The starting design is a 69-residue minibinder that lays four strands and their neighbouring loops against a bacterial plasmid maintenance system killer protein.

Target sequence: MILSFKDKETESFYHSGKSKVFPQEIQKRALLKLDALSYATNTKDLKAPPSNHLEKLSGNLQGFYNILINAKYRIIFKFDTNAYEVSILDYH

Starting design: MDSIVFEYEHLVGDKLRAVVAIFFPNKKVLYVEVYLDDEPEKGDLQFFEVKDEKHAKELAEEFREMIKQ

Co-folded model of the target and the binder:
Amino acid sequence: MILSFKDKETESFYHSGKSKVFPQEIQKRALLKLDALSYATNTKDLKAPPSNHLEKLSGNLQGFYNILINAKYRIIFKFDTNAYEVSILDYH
Amino acid sequence: MDSIVFEYEHLVGDKLRAVVAIFFPNKKVLYVEVYLDDEPEKGDLQFFEVKDEKHAKELAEEFREMIKQ
Repeated sequence: MILSFKDKETESFYHSGKSKVFPQEIQKRALLKLDALSYATNTKDLKAPPSNHLEKLSGNLQGFYNILINAKYRIIFKFDTNAYEVSILDYH
Repeated sequence: MDSIVFEYEHLVGDKLRAVVAIFFPNKKVLYVEVYLDDEPEKGDLQFFEVKDEKHAKELAEEFREMIKQ
């Protein structure tokens, strides 16, 4: 499950399936990856597919993981049996 | 509860083709990514509802046959 979102735009996007902020071309892939994040019960579930490039983050985002949507966008999240503080960010 | 991963590879010359599929038993869904020419970021992510692990594996094997072509 996804227990919480870090920002309102990501939360609205996941629940409605649309966004005026995120590029149209990423929205289907982003929703599929958010669903996989919701289904995960362990971070190991997110090591596949390899395009996720699952990494644990450091610095300002210590305690977060990320999985990639594409070259420009990623999903960041914390994880404790379920995902929480979930956000879609521009990679740049 | 734990996800199940099916992975298949096929070489065409010096280029690796692969199928990576992840099955979530609790939701009965399969995610499939197909990699051509060693380009994982170019993999298209596909989603399927499946009946069970056997069905998920059979579908993943259809993609395995596809990458041999």

Binder residues F24, K27, V29, Y31, L45 and F47 cover a helical target surface formed by L32, K33, A36 and Y39. The binder's V5, V20 and Y35 meet the target loop running from A48 to S51. Polar links include a salt bridge from binder E33 to target R29 and hydrogen bonding from binder S3 to target D45.

Every structure and outcome here comes from a computational model, with nothing measured at the bench. Each variant is made from, and compared with, the working design, meaning the best so far.

## Variant 1: L45K

L45K makes the design far less likely to bind, by the model. The leucine, on strand 4, rests against target L32 and K33, and the variant cannot be placed reliably. A positive charge near target K33 and R29 is a plausible cause.

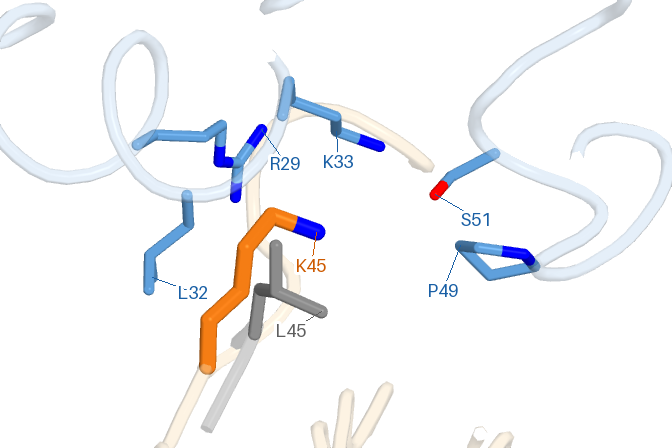
L45K is shown near target R29, L32 and K33, with the old side chain gray, the new one orange and target residues blue. Dashes in these pictures mark polar contacts in a single prediction; some don't hold up in repeat predictions, and the text doesn't count them.

## Variant 2: V20I/Y35L

With V20I/Y35L, predicted binding becomes far less likely. V20 on strand 2 touches target P49 and P50, while Y35 on strand 3 touches P50 and hydrogen-bonds to the S51 backbone. No dependable arrangement emerges afterwards, and the effects of the two substitutions cannot be separated.

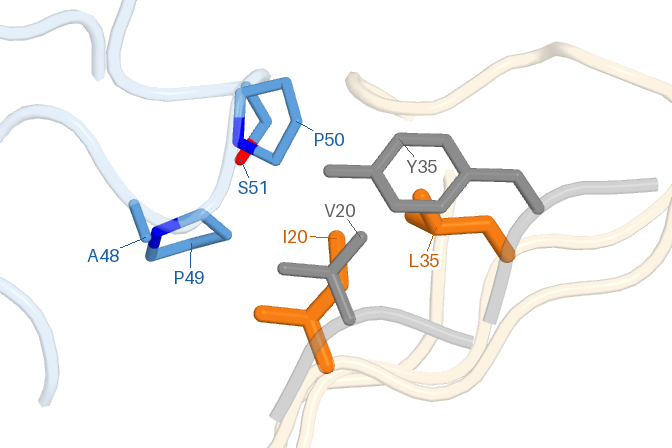
V20I/Y35L is shown with target A48, P49, P50 and S51.

## Variant 3: K27N

The model rates K27N more likely to bind, and it joins the working design. Old and new loop residues both lie against target Y39. Elsewhere, binder Y31 gains contact with target D35, and binder Y35 loses its hydrogen bond to the target's S51 backbone. These shifts do not clearly explain the gain.

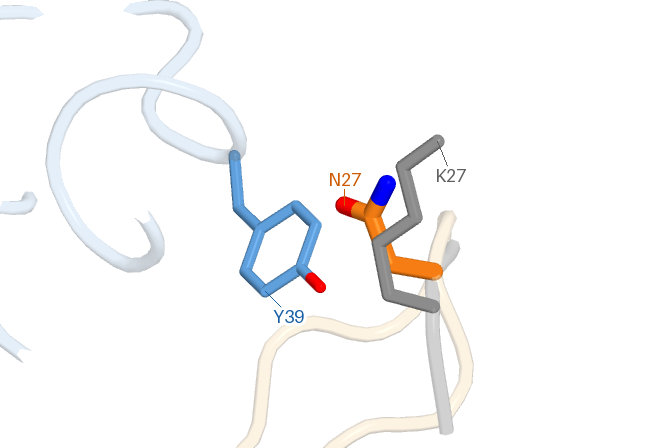
K27N is shown beside target Y39.

## Variant 4: F24V

F24V leaves the design far less likely to bind in the model. The strand 2 phenylalanine covers target A36 and Y39, and without it the binder's position is uncertain. Valine is probably too short to fill that space.

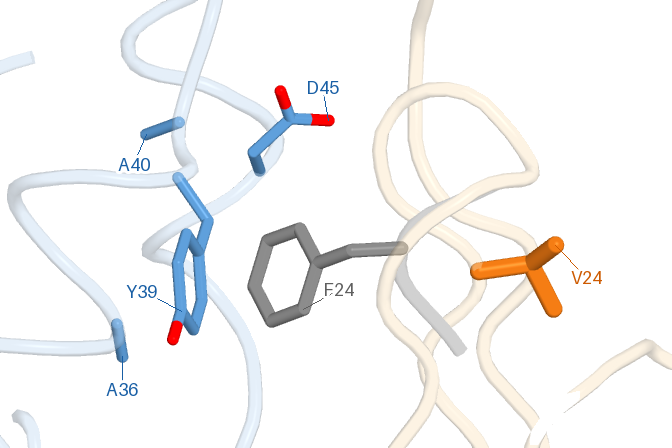
F24V is laid onto the earlier design's pose, near target A36, Y39 and D45.

## Variant 5: V5M

Binding is predicted to be far less likely with V5M. Valine on strand 1 sits against target A48, which methionine only grazes, and binder S3 stops packing against target D45. The longer, flexible chain may fit this spot poorly.

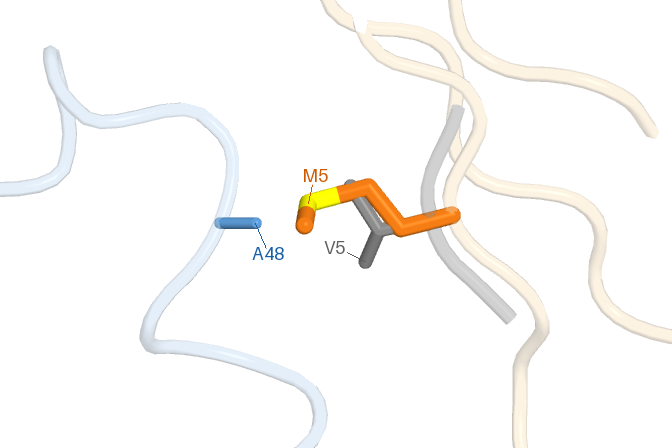
V5M is shown beside target A48.

## Variant 6: N27L

N27L is far less likely to bind, by the model. The loop asparagine contacts target Y39, whereas leucine yields no trustworthy complex. Hydrophobicity alone does not seem to be what this position needs.

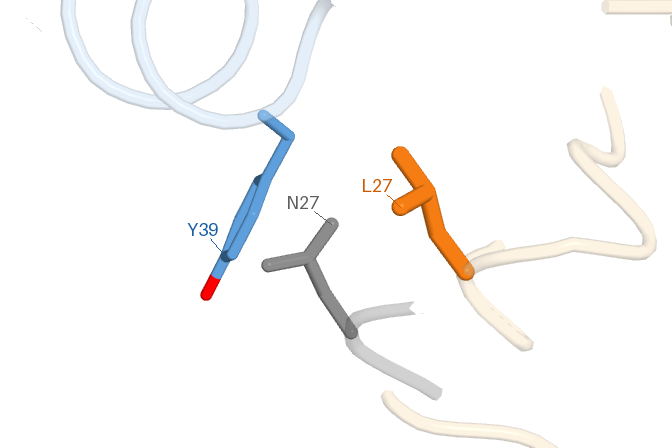
N27L is shown next to target Y39.

## Variant 7: Y31F

Y31F makes predicted binding far more likely and is carried forward. The strand 3 tyrosine hydrogen-bonds to the backbone of target L32 and A36. Phenylalanine gives up those bonds but keeps the packing against L32, D35, A36 and Y39. Burying a hydroxyl means stripping away its water, which may cost more here than the bonds repay.

The surroundings shift too. Binder F24 trades target A36 for D45, binder E33 bonds to the target's S51 backbone, and binder P40 meets target P50. Binder D2 no longer sits close to the similarly charged target D45.

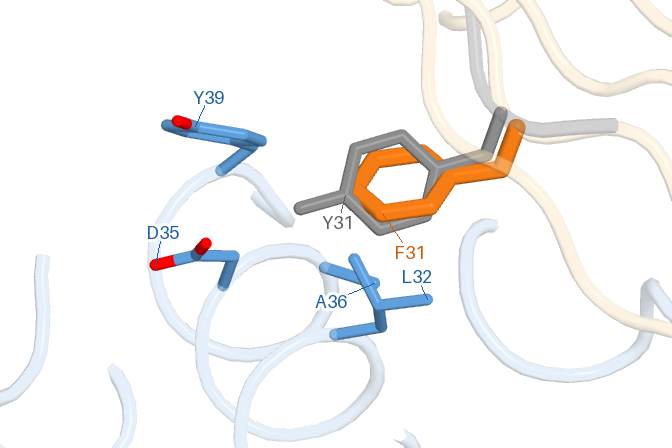
Y31F is shown with target L32, D35, A36 and Y39.

## Variant 8: F24Y/N27Y

The model finds F24Y/N27Y far less likely to bind. Both positions still touch target Y39, but position 24 loses target D45, and binder D2 again approaches that like charge. The E33 backbone bond and P40 contact gained with Y31F also disappear. Either tyrosine could be responsible.

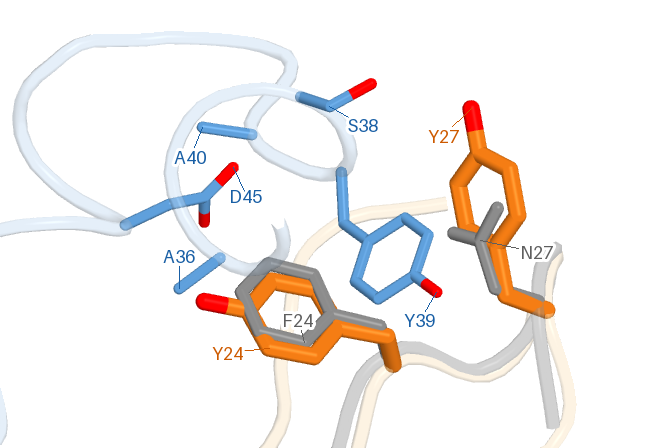
F24Y/N27Y is shown near target A36, Y39 and D45.

## Variant 9: F31W/E41T

F31W/E41T sharply lowers the modelled likelihood of binding. F31 lies against target L32, D35, A36 and Y39, while the binder's loop residue E41 only skims target R29, S51 and H53. The variant has no convincing placement. Crowding by tryptophan is plausible, though neither substitution is tested alone.

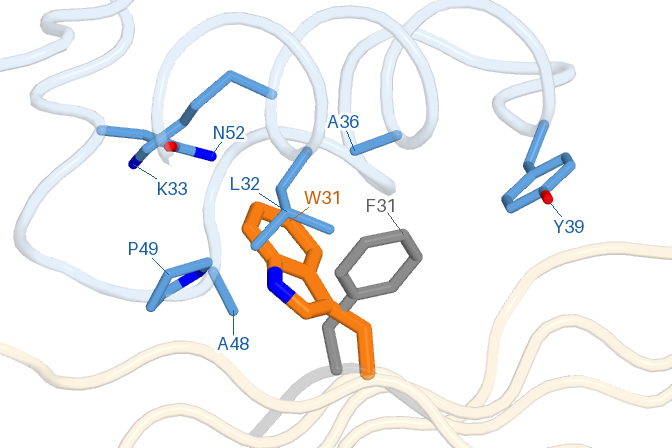
F31W is shown among target L32, K33, A36 and Y39.

## Variant 10: V20T/F47R

V20T/F47R is more likely to bind, by the model, and becomes the working design. Threonine, shaped much like valine, keeps the contacts with target P49 and P50. On strand 4, arginine retains phenylalanine's packing against target L32 and adds a salt bridge to D35 and a hydrogen bond to Y39.

These additions may outweigh losses elsewhere, including binder E33's bond to the target's S51 backbone. Still, the credit belongs to the pair, since neither substitution is isolated.

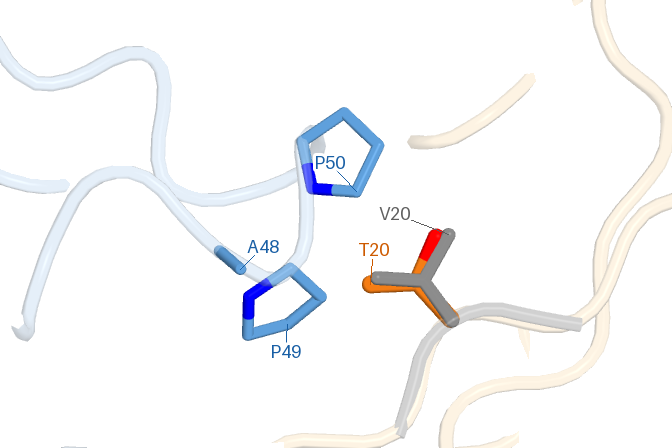
V20T is shown with target A48, P49 and P50.

## Variant 11: S3K

With S3K, the design is predicted to be less likely to bind. The loop serine hydrogen-bonds to target D45. Lysine instead packs and forms a salt bridge there, and bonds to the target's K44 backbone. However, binder D2 loses its salt bridge to K44, and binder I22 and F24 leave D45, so the new contacts may cost more than they bring.

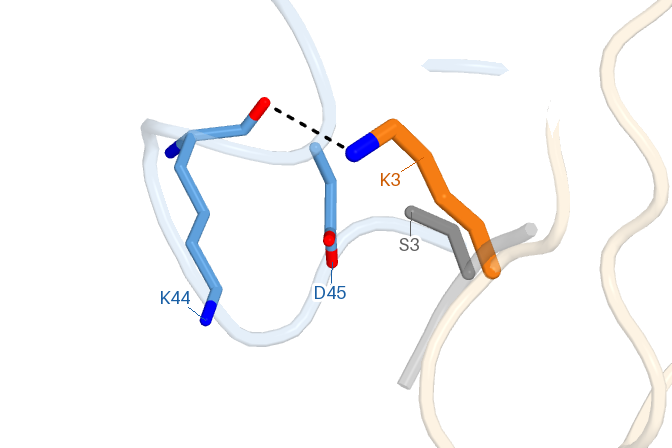
S3K is shown beside target K44 and D45.

## Variant 12: L45E

L45E makes binding less likely in the model. Glutamate still touches target L32 and forms salt bridges with R29 and K33. Yet the backbone of binder G43 loses its hydrogen bond to R29, and binder Y35 leaves target P50. Complementary charge apparently does not make up for leucine's nonpolar fit.

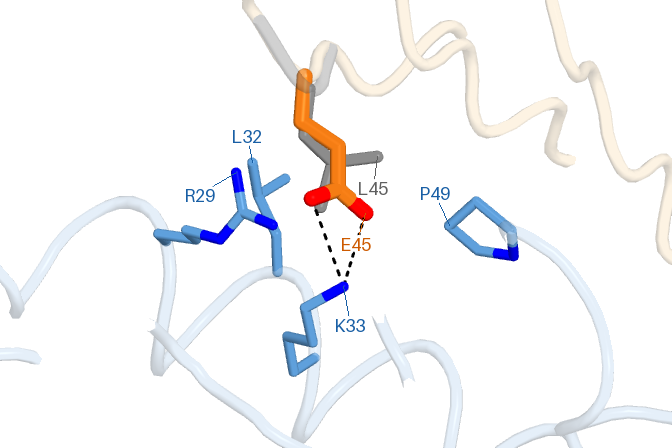
L45E is shown near target R29, L32 and K33.

## Variant 13: T20D/F31R

By the model, T20D/F31R is far less likely to bind. T20 normally meets target P49 and P50, and F31 the helical surface around target A36, but the variant cannot be positioned with confidence. Both substitutions put charge against largely nonpolar surfaces, so either might be costly.

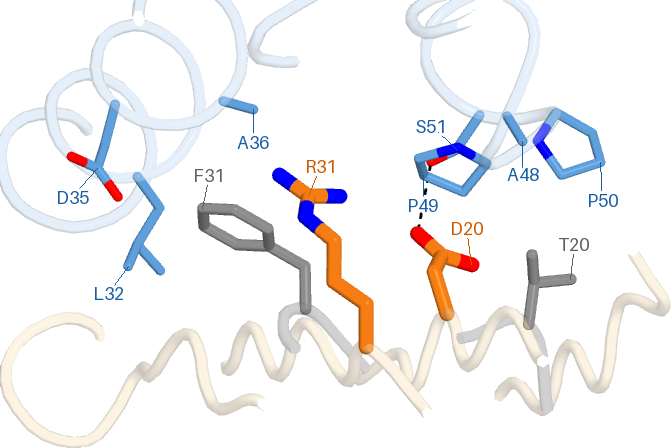
T20D/F31R is shown with target L32, D35, A36, P49 and P50.

## Variant 14: I22K/Y35F

Predicted binding is far less likely for I22K/Y35F. On strand 2, isoleucine's contact with target D45 gives way to a lysine that touches A48 and hydrogen-bonds to the D45 and A48 backbone. Binder position 35 loses target P50 and keeps no consistent contact. Either substitution, or both, could account for the drop.

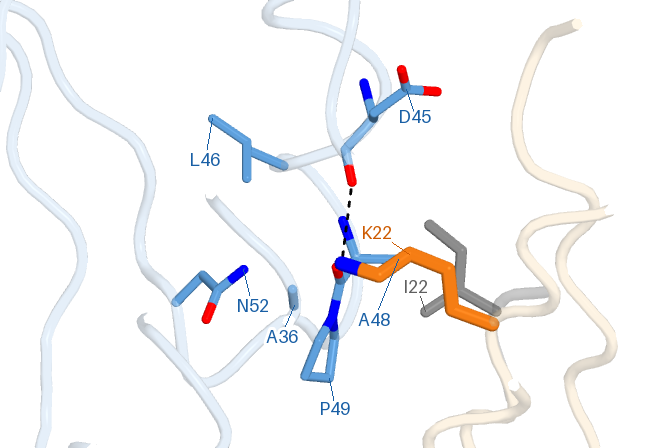
I22K is shown near target D45, A48 and P49.

## Variant 15: L45A

The model judges L45A less likely to bind. Where leucine packs against target L32 and K33, alanine only brushes K28, R29 and L32. Binder I22 also shifts from target D45 to P49, and binder Y35 leaves target P50. Together with the lysine and glutamate variants, this suggests that position 45 needs both reach and nonpolar character.

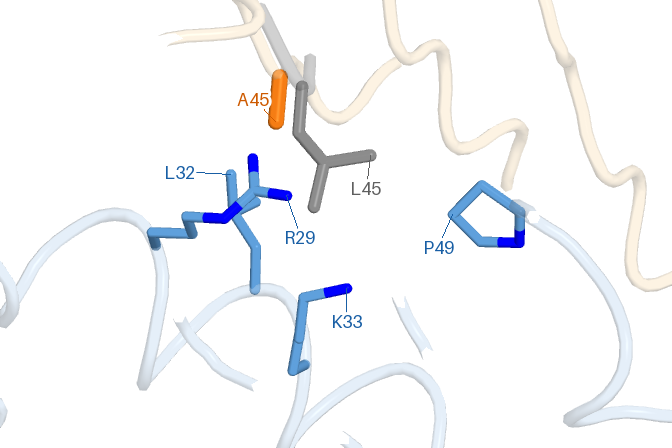
L45A is shown with target R29, L32 and K33.

## Variant 16: R47K

R47K is about as likely to bind as the working design, by the model, so arginine stays. Lysine reproduces the packing against target L32, the salt bridge to D35 and the hydrogen bond to Y39. Either long, positively charged side chain seems to serve.

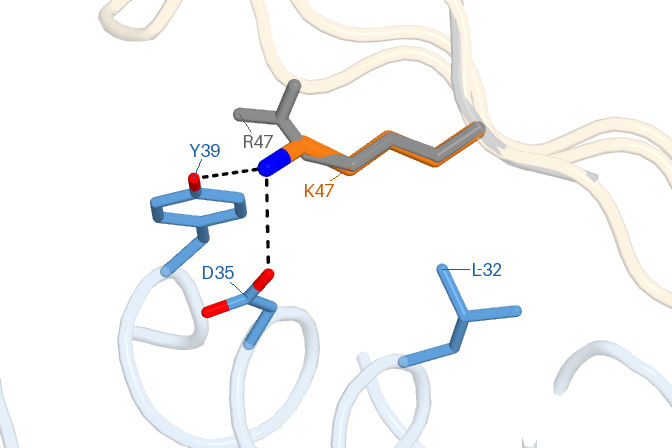
R47K is shown beside target L32, D35 and Y39.

## Variant 17: E33K

E33K leaves the design far less likely to bind, according to the model. The strand 3 glutamate pairs with target R29, touches P49 and hydrogen-bonds to S51. Lysine gives no reliable complex, plausibly because attraction to R29 turns into repulsion.

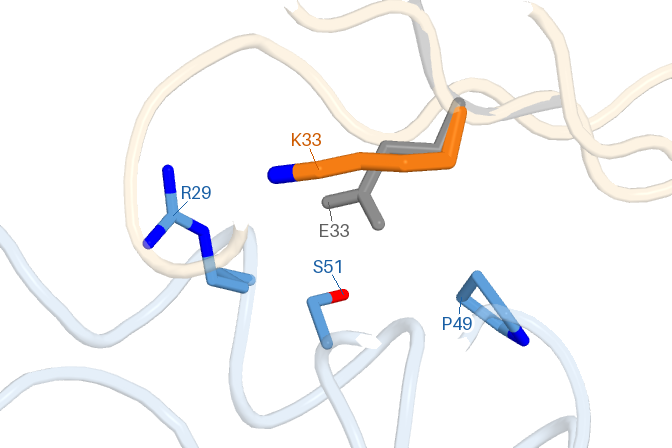
E33K is shown with target R29, P49 and S51.

## What the target wants

The best design overall carries V20T/K27N/Y31F/F47R. The model places it confidently and rates it far more likely to bind than the start.

Final design: MDSIVFEYEHLVGDKLRAVTAIFFPNNKVLFVEVYLDDEPEKGDLQRFEVKDEKHAKELAEEFREMIKQ

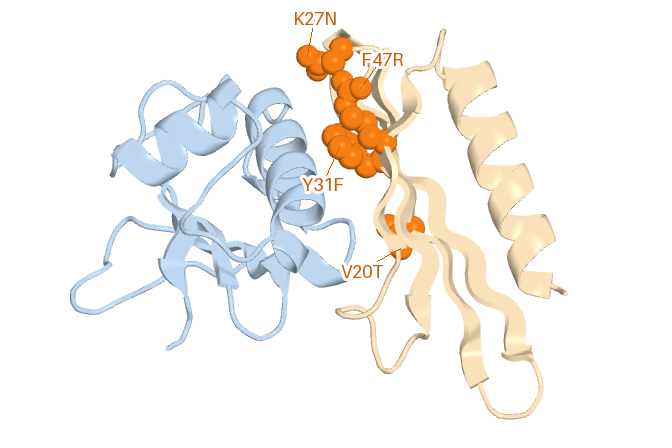
The final complex is shown with the target pale blue, the binder pale orange and side chains that differ from the start as orange spheres.

The predictions favor a nonpolar centre against the target's helical surface, with phenylalanine at binder positions 24 and 31 and leucine at 45. Around it they favor matched charges: glutamate at binder position 33 for target R29, and arginine or lysine at 47 for target D35. Elsewhere on the binder, they prefer serine at 3, valine at 5 and asparagine at 27. Binder T20, I22 and Y35 cover the target stretch from D45 to P50, though the evidence for them comes only from paired substitutions.

The predictions argue against shrinking binder positions 24 or 45, charging 45, reversing the charge at 33, lengthening 3 or 5, or placing leucine at 27. At 31 they disfavor a hydroxyl and, less certainly, extra bulk or charge. An added salt bridge is no guarantee of a predicted gain when neighbouring contacts are lost along with it.